Interviewer: The target is an AraC-type arabinose-binding/dimerisation domain-containing protein, with this sequence: MVEQIFKLTGGNDKVVEKVILDENLHYMHVIINQSDGFPEHFTNAVVYMTVVRGIVSLKLSDQDYYAYPAGTVLKIPINTKMVLNNFNPETLELILIKAPPPAELPE

The starting binder is this nanobody: DVQLVESGGGLVQAGGSLRLSCAASGFTLSTVYLYWGRQAPGKGREWVSGINQPIGLIAYAKSVKGRFTISRDNAKNTLYLQMNNLKPEDTALYYCARVDPGPPGRFYWGQGTQVTVSS

Modelled complex:
Amino acid sequence: MVEQIFKLTGGNDKVVEKVILDENLHYMHVIINQSDGFPEHFTNAVVYMTVVRGIVSLKLSDQDYYAYPAGTVLKIPINTKMVLNNFNPETLELILIKAPPPAELPE
Amino acid sequence: DVQLVESGGGLVQAGGSLRLSCAASGFTLSTVYLYWGRQAPGKGREWVSGINQPIGLIAYAKSVKGRFTISRDNAKNTLYLQMNNLKPEDTALYYCARVDPGPPGRFYWGQGTQVTVSS
């Protein structure tokens, strides 16, 4: 088979998985419950974020928090300060793609 | 204008109870997602409990589940947080917030009401 096949973990339990890590991109899949999130950090690549389910709450750079519902795609620059939370009862599910991938270490 | 005004905070002994209120104006509670957050001195904002009116979901942070109850009174356009079995670590400024769906969705929150739990 010429295609490579990857399967995303289903369900509502917390998942942080690195689905594809190659020279072209890093493909990440995230499921987080209400009250959960990622602490303040700086992006180490351009991030293309797709909201698959739920609503993501993001604080980017020196902006305030904003919410982005399912069906939203965000392009977030490299070296952007980011706080990511689920402030909603619904399960939050995201696809994050880093392209080009970080120069040194995968996350 | 969208406004959220919290009340009902105060000083209470550990094991005690308080009921917080969030009076909403400029919108109808039944059409939006609302939550209670809190911020302890020197700490970031923590999500406490939320209610998504359009789909009827209610959730609680692990630290408060079983002790706190979120509810609403649509006739009074008011959100409530019943806090039971309070602990010193519950000491914080409590605020309610409205989140619009977006994208981008705006957050609206009040100035908060202080809850202080003595040991």
């Amino acid at each position: 088979m010429v295609e490579q096949i990857f399967k995303l973990t289903g369900g509502n339990d917390k998942v942080v998985e690195k689905v594809i890590l190659d020279e072209n991109l890093h493909y990440m899949h995230v499921i987080i419950n209400q009250s959960d999130g990622f602490p303040e950090h700086f992006t180490n690549a351009v991030v293309y974020m797709t909201v698959v389910r739920g609503i993501v709450s993001l604080k980017l750079s020196d902006q305030d928090y904003y919410a982005y519902p399912a069906g939203t795609v965000l392009k977030i620059p490299i070296n952007t300060k980011m706080v990511l939370n689920n402030f909603n009862p619904e399960t939050l599910e995201l696809i994050l793609i880093k392209a080009p991938p970080p120069a040194e270490l995968p996350e | 204008d969208v406004q959220l005004v919290e009340s009902g905070g105060g000083l209470v002994q550990a094991g005690g109870s308080l009921r917080l209120s969030c009076a909403a104006s400029g919108f109808t509670l039944s059409t939006v997602y609302l939550y209670w957050g809190r911020q302890a001195p020197g700490k970031g904002r923590e999500w406490v409990s939320g209610i998504n009116q359009p789909i009827g979901l209610i959730a609680y942070a692990k630290s408060v589940k079983g002790r706190f109850t979120i509810s609403r009174d649509n006739a009074k356009n008011t959100l409530y947080l019943q806090m039971n079995n309070l602990k010193p670590e519950d000491t914080a400024l409590y605020y309610c917030a409205r989140v619009d769906p977006g994208p981008p969705g705006r957050f609206y929150w009040g100035q908060g009401t202080q809850v202080t739990v003595s040991s």

Designer: All structures and binding effects here come from computation, not measurement.

Interviewer: With residues numbered sequentially along each chain, the first round makes Y33F, G105F and F107V in the binder. What do they replace, and what happens?

Designer: Y33 in CDR1 grazes target N88. In CDR3, G105 forms a backbone-to-backbone hydrogen bond with target A67, and F107 lies against target S57, Y65, Y66, A67 and F87. Predicted binding is weaker, so the starting design remains the incumbent, the best so far. The variant has no reliable pose. Valine may cover too little surface, or a ring at 105 may disturb the backbone pairing, but their effects cannot be separated.

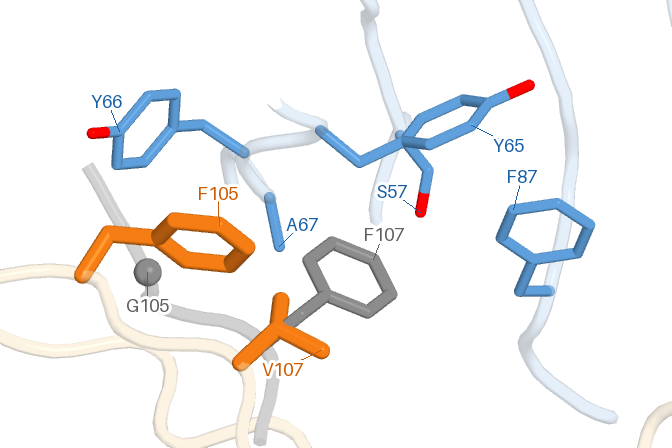
F107V and G105F are overlaid on the incumbent's pose, with old side chains in gray, new ones in orange, and target S57, Y65, Y66, A67 and F87 in blue. Dashes in these pictures mark polar contacts in a single prediction; the text counts only contacts that most of the models share.

Interviewer: What about L57K, in the binder's CDR2?

Designer: L57 rests against target P89. Predicted binding is about the same, and the mutation is not kept. Lysine only brushes P89, which suggests that close packing by this leucine contributes little.

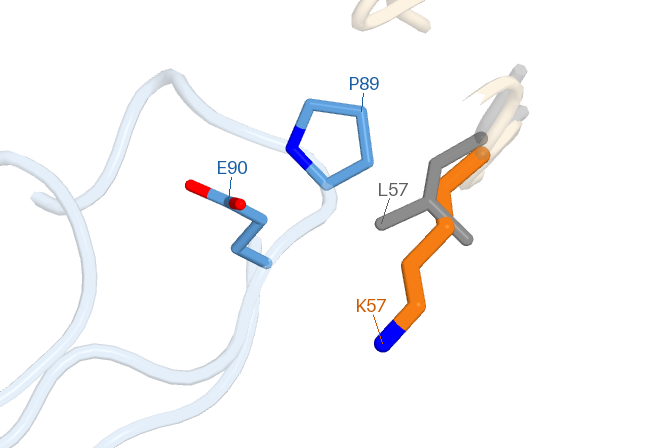
L57K is shown beside target P89 and E90.

Interviewer: How does P103S in CDR3 fare?

Designer: P103 sits against target P69 and T72. Serine is expected to hurt, so proline stays. The variant cannot be placed with confidence. Proline offers a nonpolar ring and restricts the backbone, and a flexible, polar serine probably gives up both benefits.

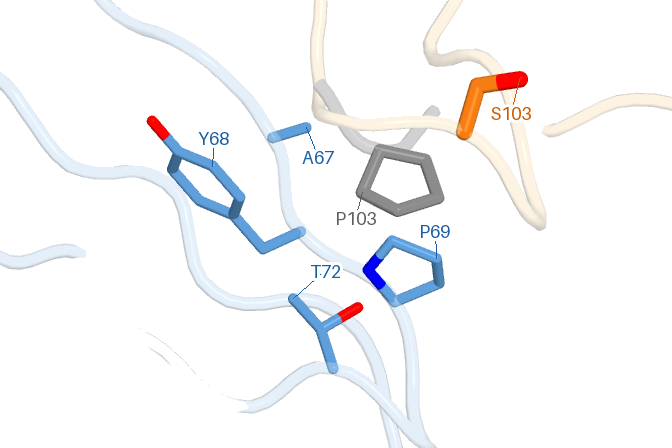
P103S is shown with target A67, Y68, P69 and T72.

Interviewer: The next round combines G102Y, P104M and F107G in the same loop.

Designer: G102 lightly touches target P69, P104 lies against target Y66 and Y68, and F107 covers the patch around target Y65 and A67. Together the mutations weaken predicted binding and are dropped. No dependable pose emerges. Losing both the proline and phenylalanine rings could strip away packing and loosen the loop, though the added tyrosine may also contribute.

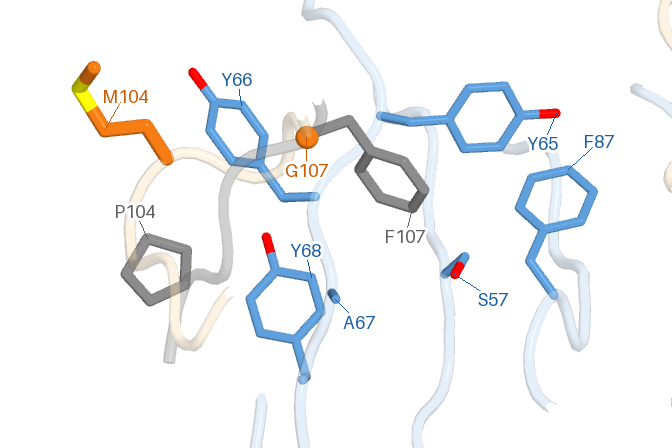
F107G and P104M are overlaid on the incumbent's pose near target S57, Y65, Y66, A67, Y68 and F87.

Interviewer: And L57Y with V99Y and P101L?

Designer: L57 contacts target P89, V99 just reaches target A67, and P101 has no steady partner. This set is expected to hurt, and the incumbent stands. There is no trustworthy pose to explain why. The tyrosines may be too bulky, or CDR3 may depend on P101 for its shape.

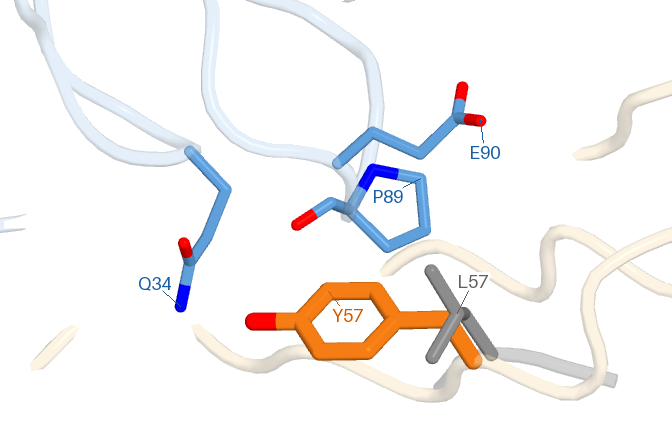
L57Y is overlaid on the incumbent's pose near target Q34, P89 and E90.

Interviewer: What does D100S do in CDR3?

Designer: D100 makes no lasting contact with the target. Predicted binding is essentially unchanged, so aspartate stays. Serine makes no steady contact either, but there are changes elsewhere. Binder Y33 gains packing and a hydrogen bond with target E90, and binder Y35 gains a hydrogen bond to target N88. Meanwhile, binder I55 loses its packing with target E90, as does binder P103 with target P69. The gains and losses may cancel.

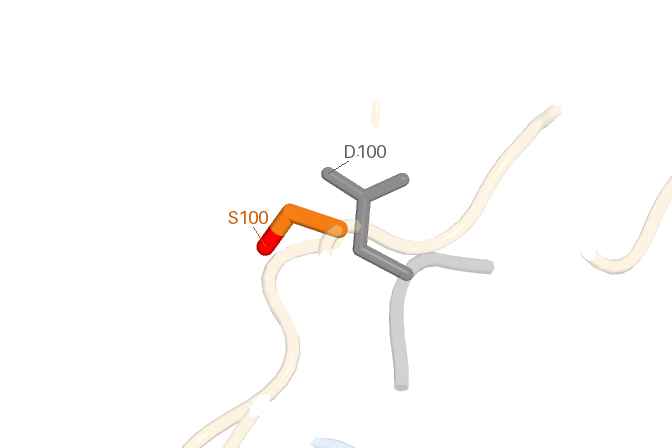
D100S is shown with no target residue close enough to draw.

Interviewer: What about V32Y in CDR1?

Designer: V32 has no stable contact with the target. The mutation is expected to make little difference and is not adopted. Tyrosine finds no partner either, so its extra surface apparently goes unused.

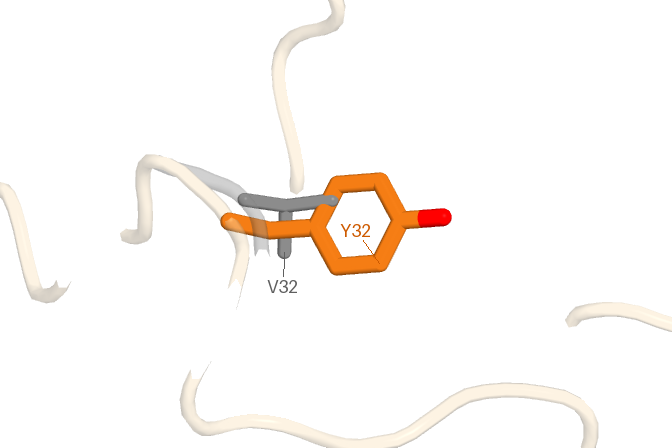
V32Y is shown without target residues, as none lies nearby.

Interviewer: Next is P104A, on its own.

Designer: P104 nestles against target Y66 and Y68. With alanine, predicted binding is weaker, and proline is retained. The variant's pose is uncertain. Proline rings pack well against aromatic side chains, and alanine probably offers these tyrosines too little surface while also freeing the backbone.

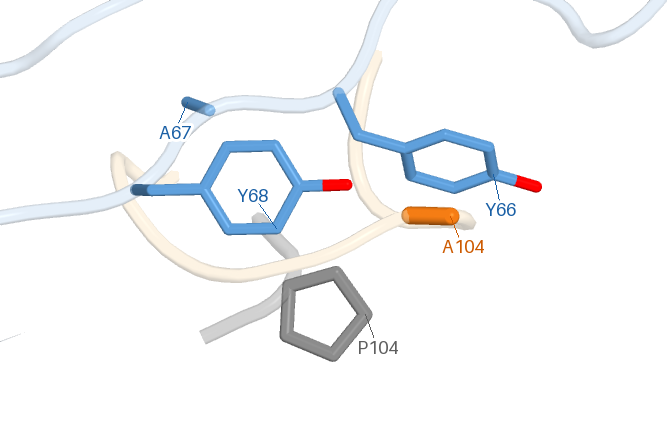
P104A is overlaid on the incumbent's pose near target Y66, A67 and Y68.

Interviewer: How about N52S and I58T in CDR2, together with V99L in CDR3?

Designer: N52 lies against target P89 and hydrogen-bonds to target E90. I58 only skims target P89, and V99 does the same with target A67. Predicted binding is far stronger, and this becomes the incumbent.

S52 keeps the P89 packing without the hydrogen bond, T58 lightly touches target Q34 and P89, and L99 now packs against A67. Elsewhere, binder Y33 gains packing and a hydrogen bond with target E90, and binder Y35 bonds to target N88. Packing is lost between binder I55 and target E90, and between binder P103 and target P69.

Leucine's longer reach plausibly fills a gap, but no single mutation can take the credit. The same changes elsewhere accompany D100S without a predicted gain, so they are unlikely to be the whole explanation.

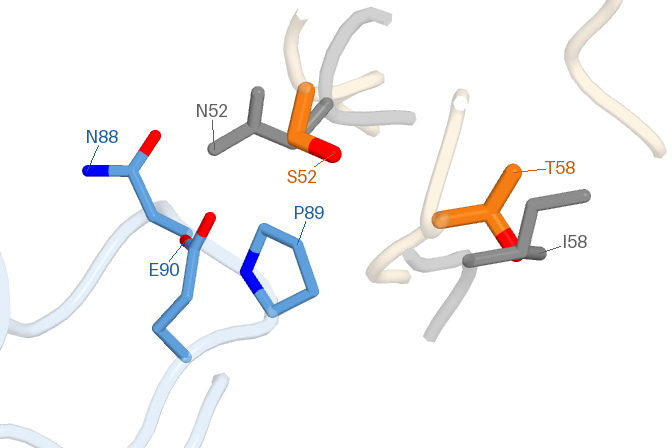
N52S and I58T are shown with target N88, P89 and E90.

Interviewer: What does L57K do on this new incumbent?

Designer: L57 still leans on target P89. Once more, predicted binding hardly moves, and leucine stays. Lysine packs against P89 this time, and binder R106 gains a hydrogen bond to target Y66. The hydrocarbon stretch of lysine can probably stand in for leucine, with no evident benefit from the charge.

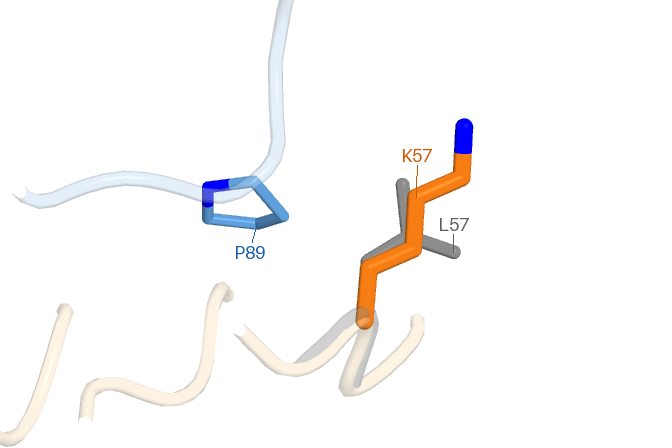
L57K is shown next to target P89.

Interviewer: The next round brings Y35F, S52R and L99I.

Designer: Y35 contacts target F87 and N88 and hydrogen-bonds to the latter. S52 meets target P89, and L99 meets target A67. The combination is expected to hurt and is discarded.

The pose shifts. R52 forms a salt bridge with target E90, but F35 retains only F87, and I99 merely grazes target A67, F87 and N88. Binder Y33 leaves target I55 and E90 to pack against P89 and bond to the F87 backbone, while binder W47 picks up target Q34. The salt bridge may not repay the lost hydrogen bond at 35 and the looser packing at 99.

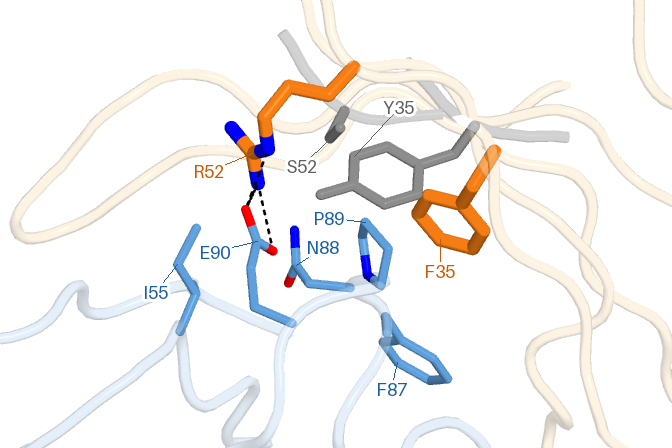
S52R and Y35F are shown with target I55, F87, N88, P89 and E90.

Interviewer: What happens with Y35H, P104L and F107I?

Designer: All three original residues touch aromatic ones on the target: Y35 meets F87, P104 meets Y66 and Y68, and F107 meets Y65 and Y66. Predicted binding is far weaker, so none of the mutations is kept. No convincing pose is found. Leucine and isoleucine are still hydrophobic, which hints that shape matters here, although the histidine could also account for the loss.

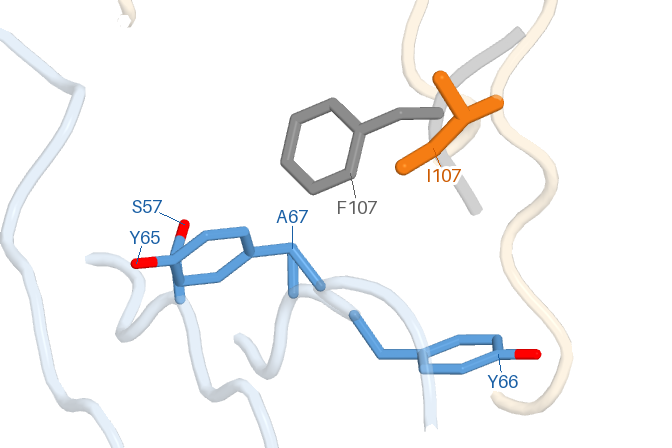
F107I is overlaid on the incumbent's pose near target S57, Y65, Y66 and A67.

Interviewer: And T28P and L29I in CDR1, with S52N restoring the original asparagine?

Designer: T28 and L29 have no steady target contacts, while S52 touches target P89. Predicted binding stays about level, and the incumbent is unchanged. P28 and I29 also find no partner, and N52 packs against target P89 and E90, recovering its hydrogen bond to E90. Either serine or asparagine seems acceptable. That points toward I58T or V99L as the source of the earlier gain, though the two CDR1 mutations blur the comparison.

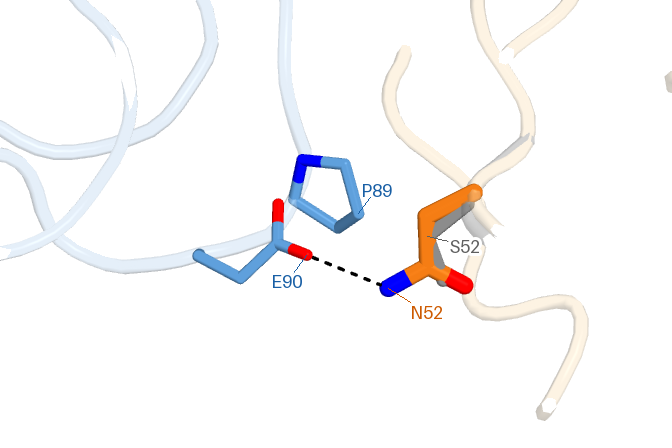
S52N is shown beside target P89 and E90.

Interviewer: Next come Y33N, Y35W and T58V.

Designer: Y33 lies against target I55, N88 and E90, with a hydrogen bond to E90. Y35 covers target F87 and bonds to N88, and T58 brushes target Q34 and P89. These mutations are expected to hurt badly and are rejected. With no reliable pose, I can only infer that asparagine is too short to replace Y33, or that tryptophan cannot match the fit of Y35. Valine also removes a hydroxyl at 58.

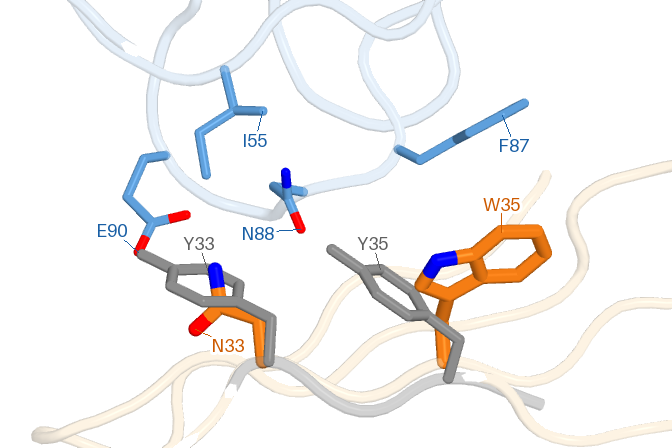
Y33N and Y35W are shown with target I55, F87, N88 and E90.

Interviewer: How does D100S fare on the current incumbent?

Designer: D100 again has no steady target partner. This time predicted binding is stronger, so D100S joins N52S, I58T and V99L in the incumbent. Serine has no steady partner either, and the contacts do not explain the gain. Removing a charge beside L99 might help CDR3 settle. A mutation that is neutral in one background can evidently matter in another.

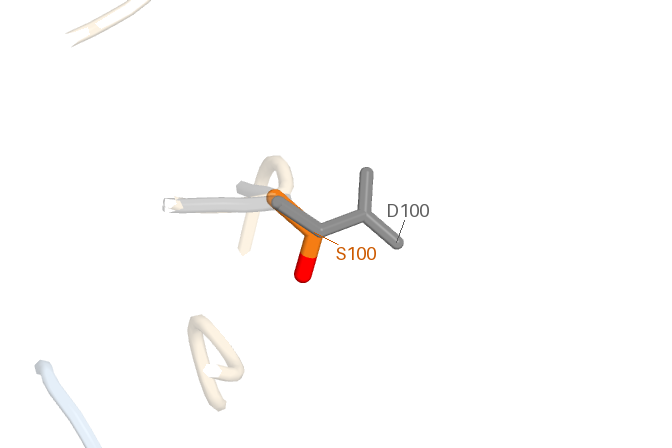
D100S is shown with no target residue near enough to include.

Interviewer: What about R106L in CDR3?

Designer: R106 lies along target Y66 and hydrogen-bonds to it. Leucine makes predicted binding far weaker, so arginine stays. The variant has no well-defined pose. Arginine can offer a tyrosine both a flat surface and hydrogen-bond donors, and leucine's purely nonpolar side chain probably cannot replace that pairing.

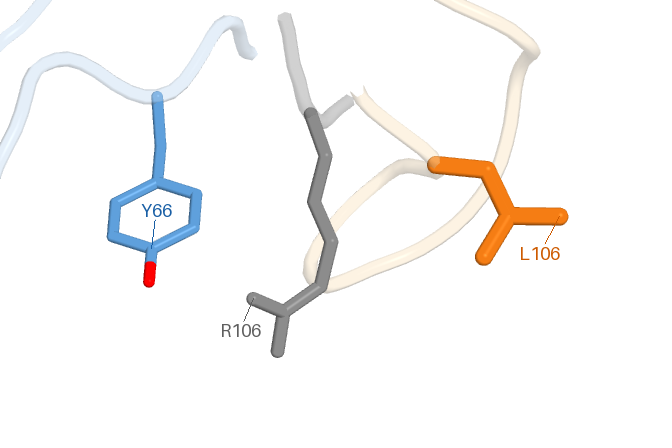
R106L is overlaid on the incumbent's pose beside target Y66.

Interviewer: And at the neighbouring position, G105N?

Designer: G105 pairs its backbone with that of target A67. The mutation is expected to hurt severely and is not kept. The binder can no longer be placed reliably. Asparagine has the same backbone bonding groups, so the likely trouble is its side chain, which may block the close approach or disfavor a bend that glycine adopts easily.

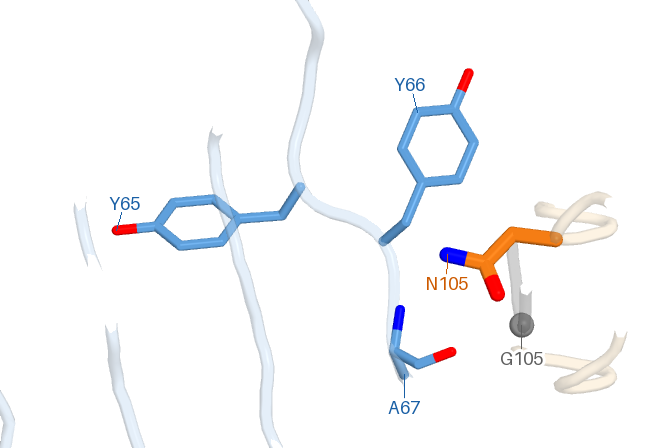
G105N is overlaid on the incumbent's pose near target Y65, Y66 and A67.

Interviewer: What comes of S52V, L57Y and G105V together?

Designer: S52 and L57 both rest on target P89, and G105 makes its backbone bond to target A67. Predicted binding is much weaker, and the incumbent holds. The pose is unresolved. Losing glycine is a plausible cause, since every variant with a side chain at 105 fares worse. However, L57Y also appears in an earlier losing set, and S52V is not tested alone.

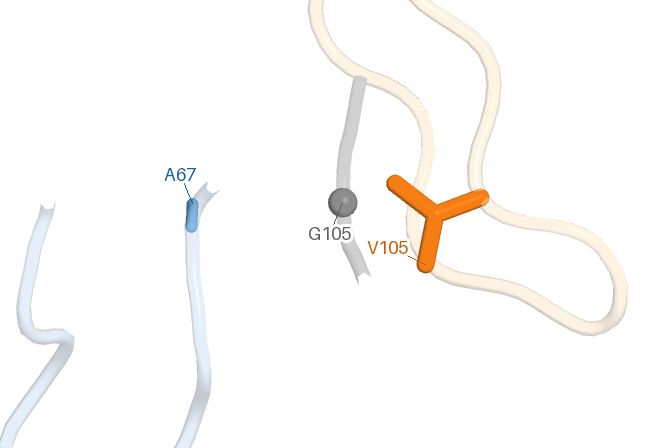
G105V is overlaid on the incumbent's pose beside target A67.

Interviewer: What does P103A do?

Designer: In this incumbent, P103 sits against target T72. Alanine is expected to hurt greatly, so proline remains. There is no dependable pose for the variant. Since both polar serine and nonpolar alanine fall short here, the ring's shape or its hold on the backbone probably matters more than polarity.

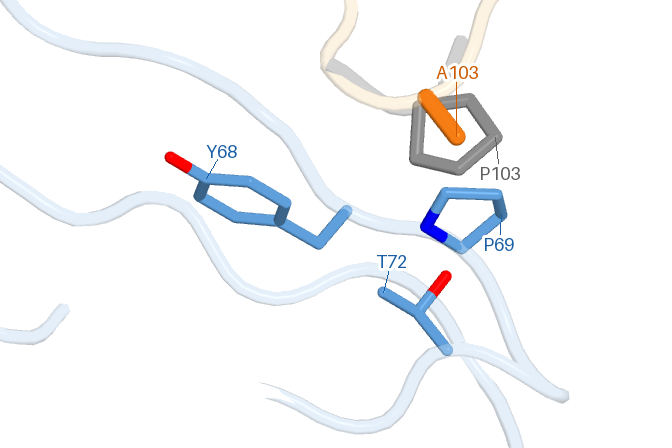
P103A is shown with target Y68, P69 and T72.

Interviewer: Which design is best overall?

Designer: The one carrying N52S, I58T, V99L and D100S. Its predicted binding is far stronger than that of the starting design, and its interface is modelled with confidence. Its sequence is: DVQLVESGGGLVQAGGSLRLSCAASGFTLSTVYLYWGRQAPGKGREWVSGISQPIGLTAYAKSVKGRFTISRDNAKNTLYLQMNNLKPEDTALYYCARLSPGPPGRFYWGQGTQVTVSS

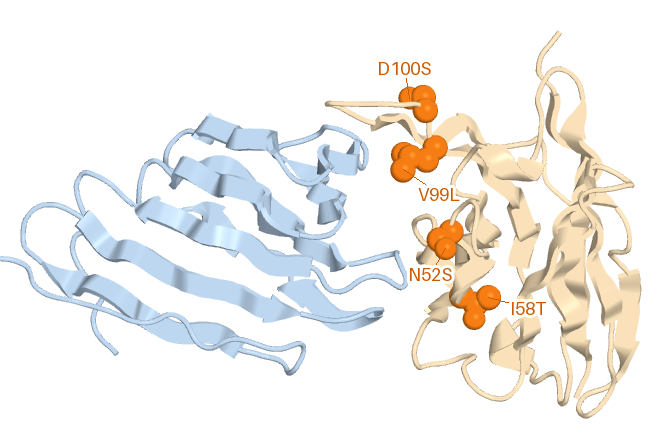
The whole final complex is shown with the target in pale blue, the binder in pale orange, and side chains that differ from the start as orange spheres.

Interviewer: What does this target want from a binder?

Designer: Along the target's Y65 to T72 stretch, the predictions favor a precisely shaped CDR3. That means prolines at 103 and 104 against target T72, Y66 and Y68, glycine at 105 for backbone pairing with target A67, and arginine at 106 against target Y66. Single mutations support each of these. They also favor an aromatic F107 and a leucine at 99 that reaches target A67, though that evidence comes from combined mutations. Serine is preferred to aspartate at 100 once the other three mutations are present.

Around the target's F87 to E90 loop, the predictions favor tyrosines at binder positions 33 and 35, which both pack and hydrogen-bond, again judging from combined mutations. There is more freedom beside target P89, where binder position 52 accepts serine or asparagine and 57 accepts leucine or lysine. Binder T58, A59 and Y60 meet target Q34, partly through backbone hydrogen bonds. In the framework, W47 lies against target S35 and F87, and K62 forms a salt bridge with target D36, though neither is tested by mutation.

The predictions argue against any side chain at binder position 105, against replacing P103, P104 or R106, and against trading the CDR1 tyrosines' hydrogen bonds for extra bulk or a new salt bridge.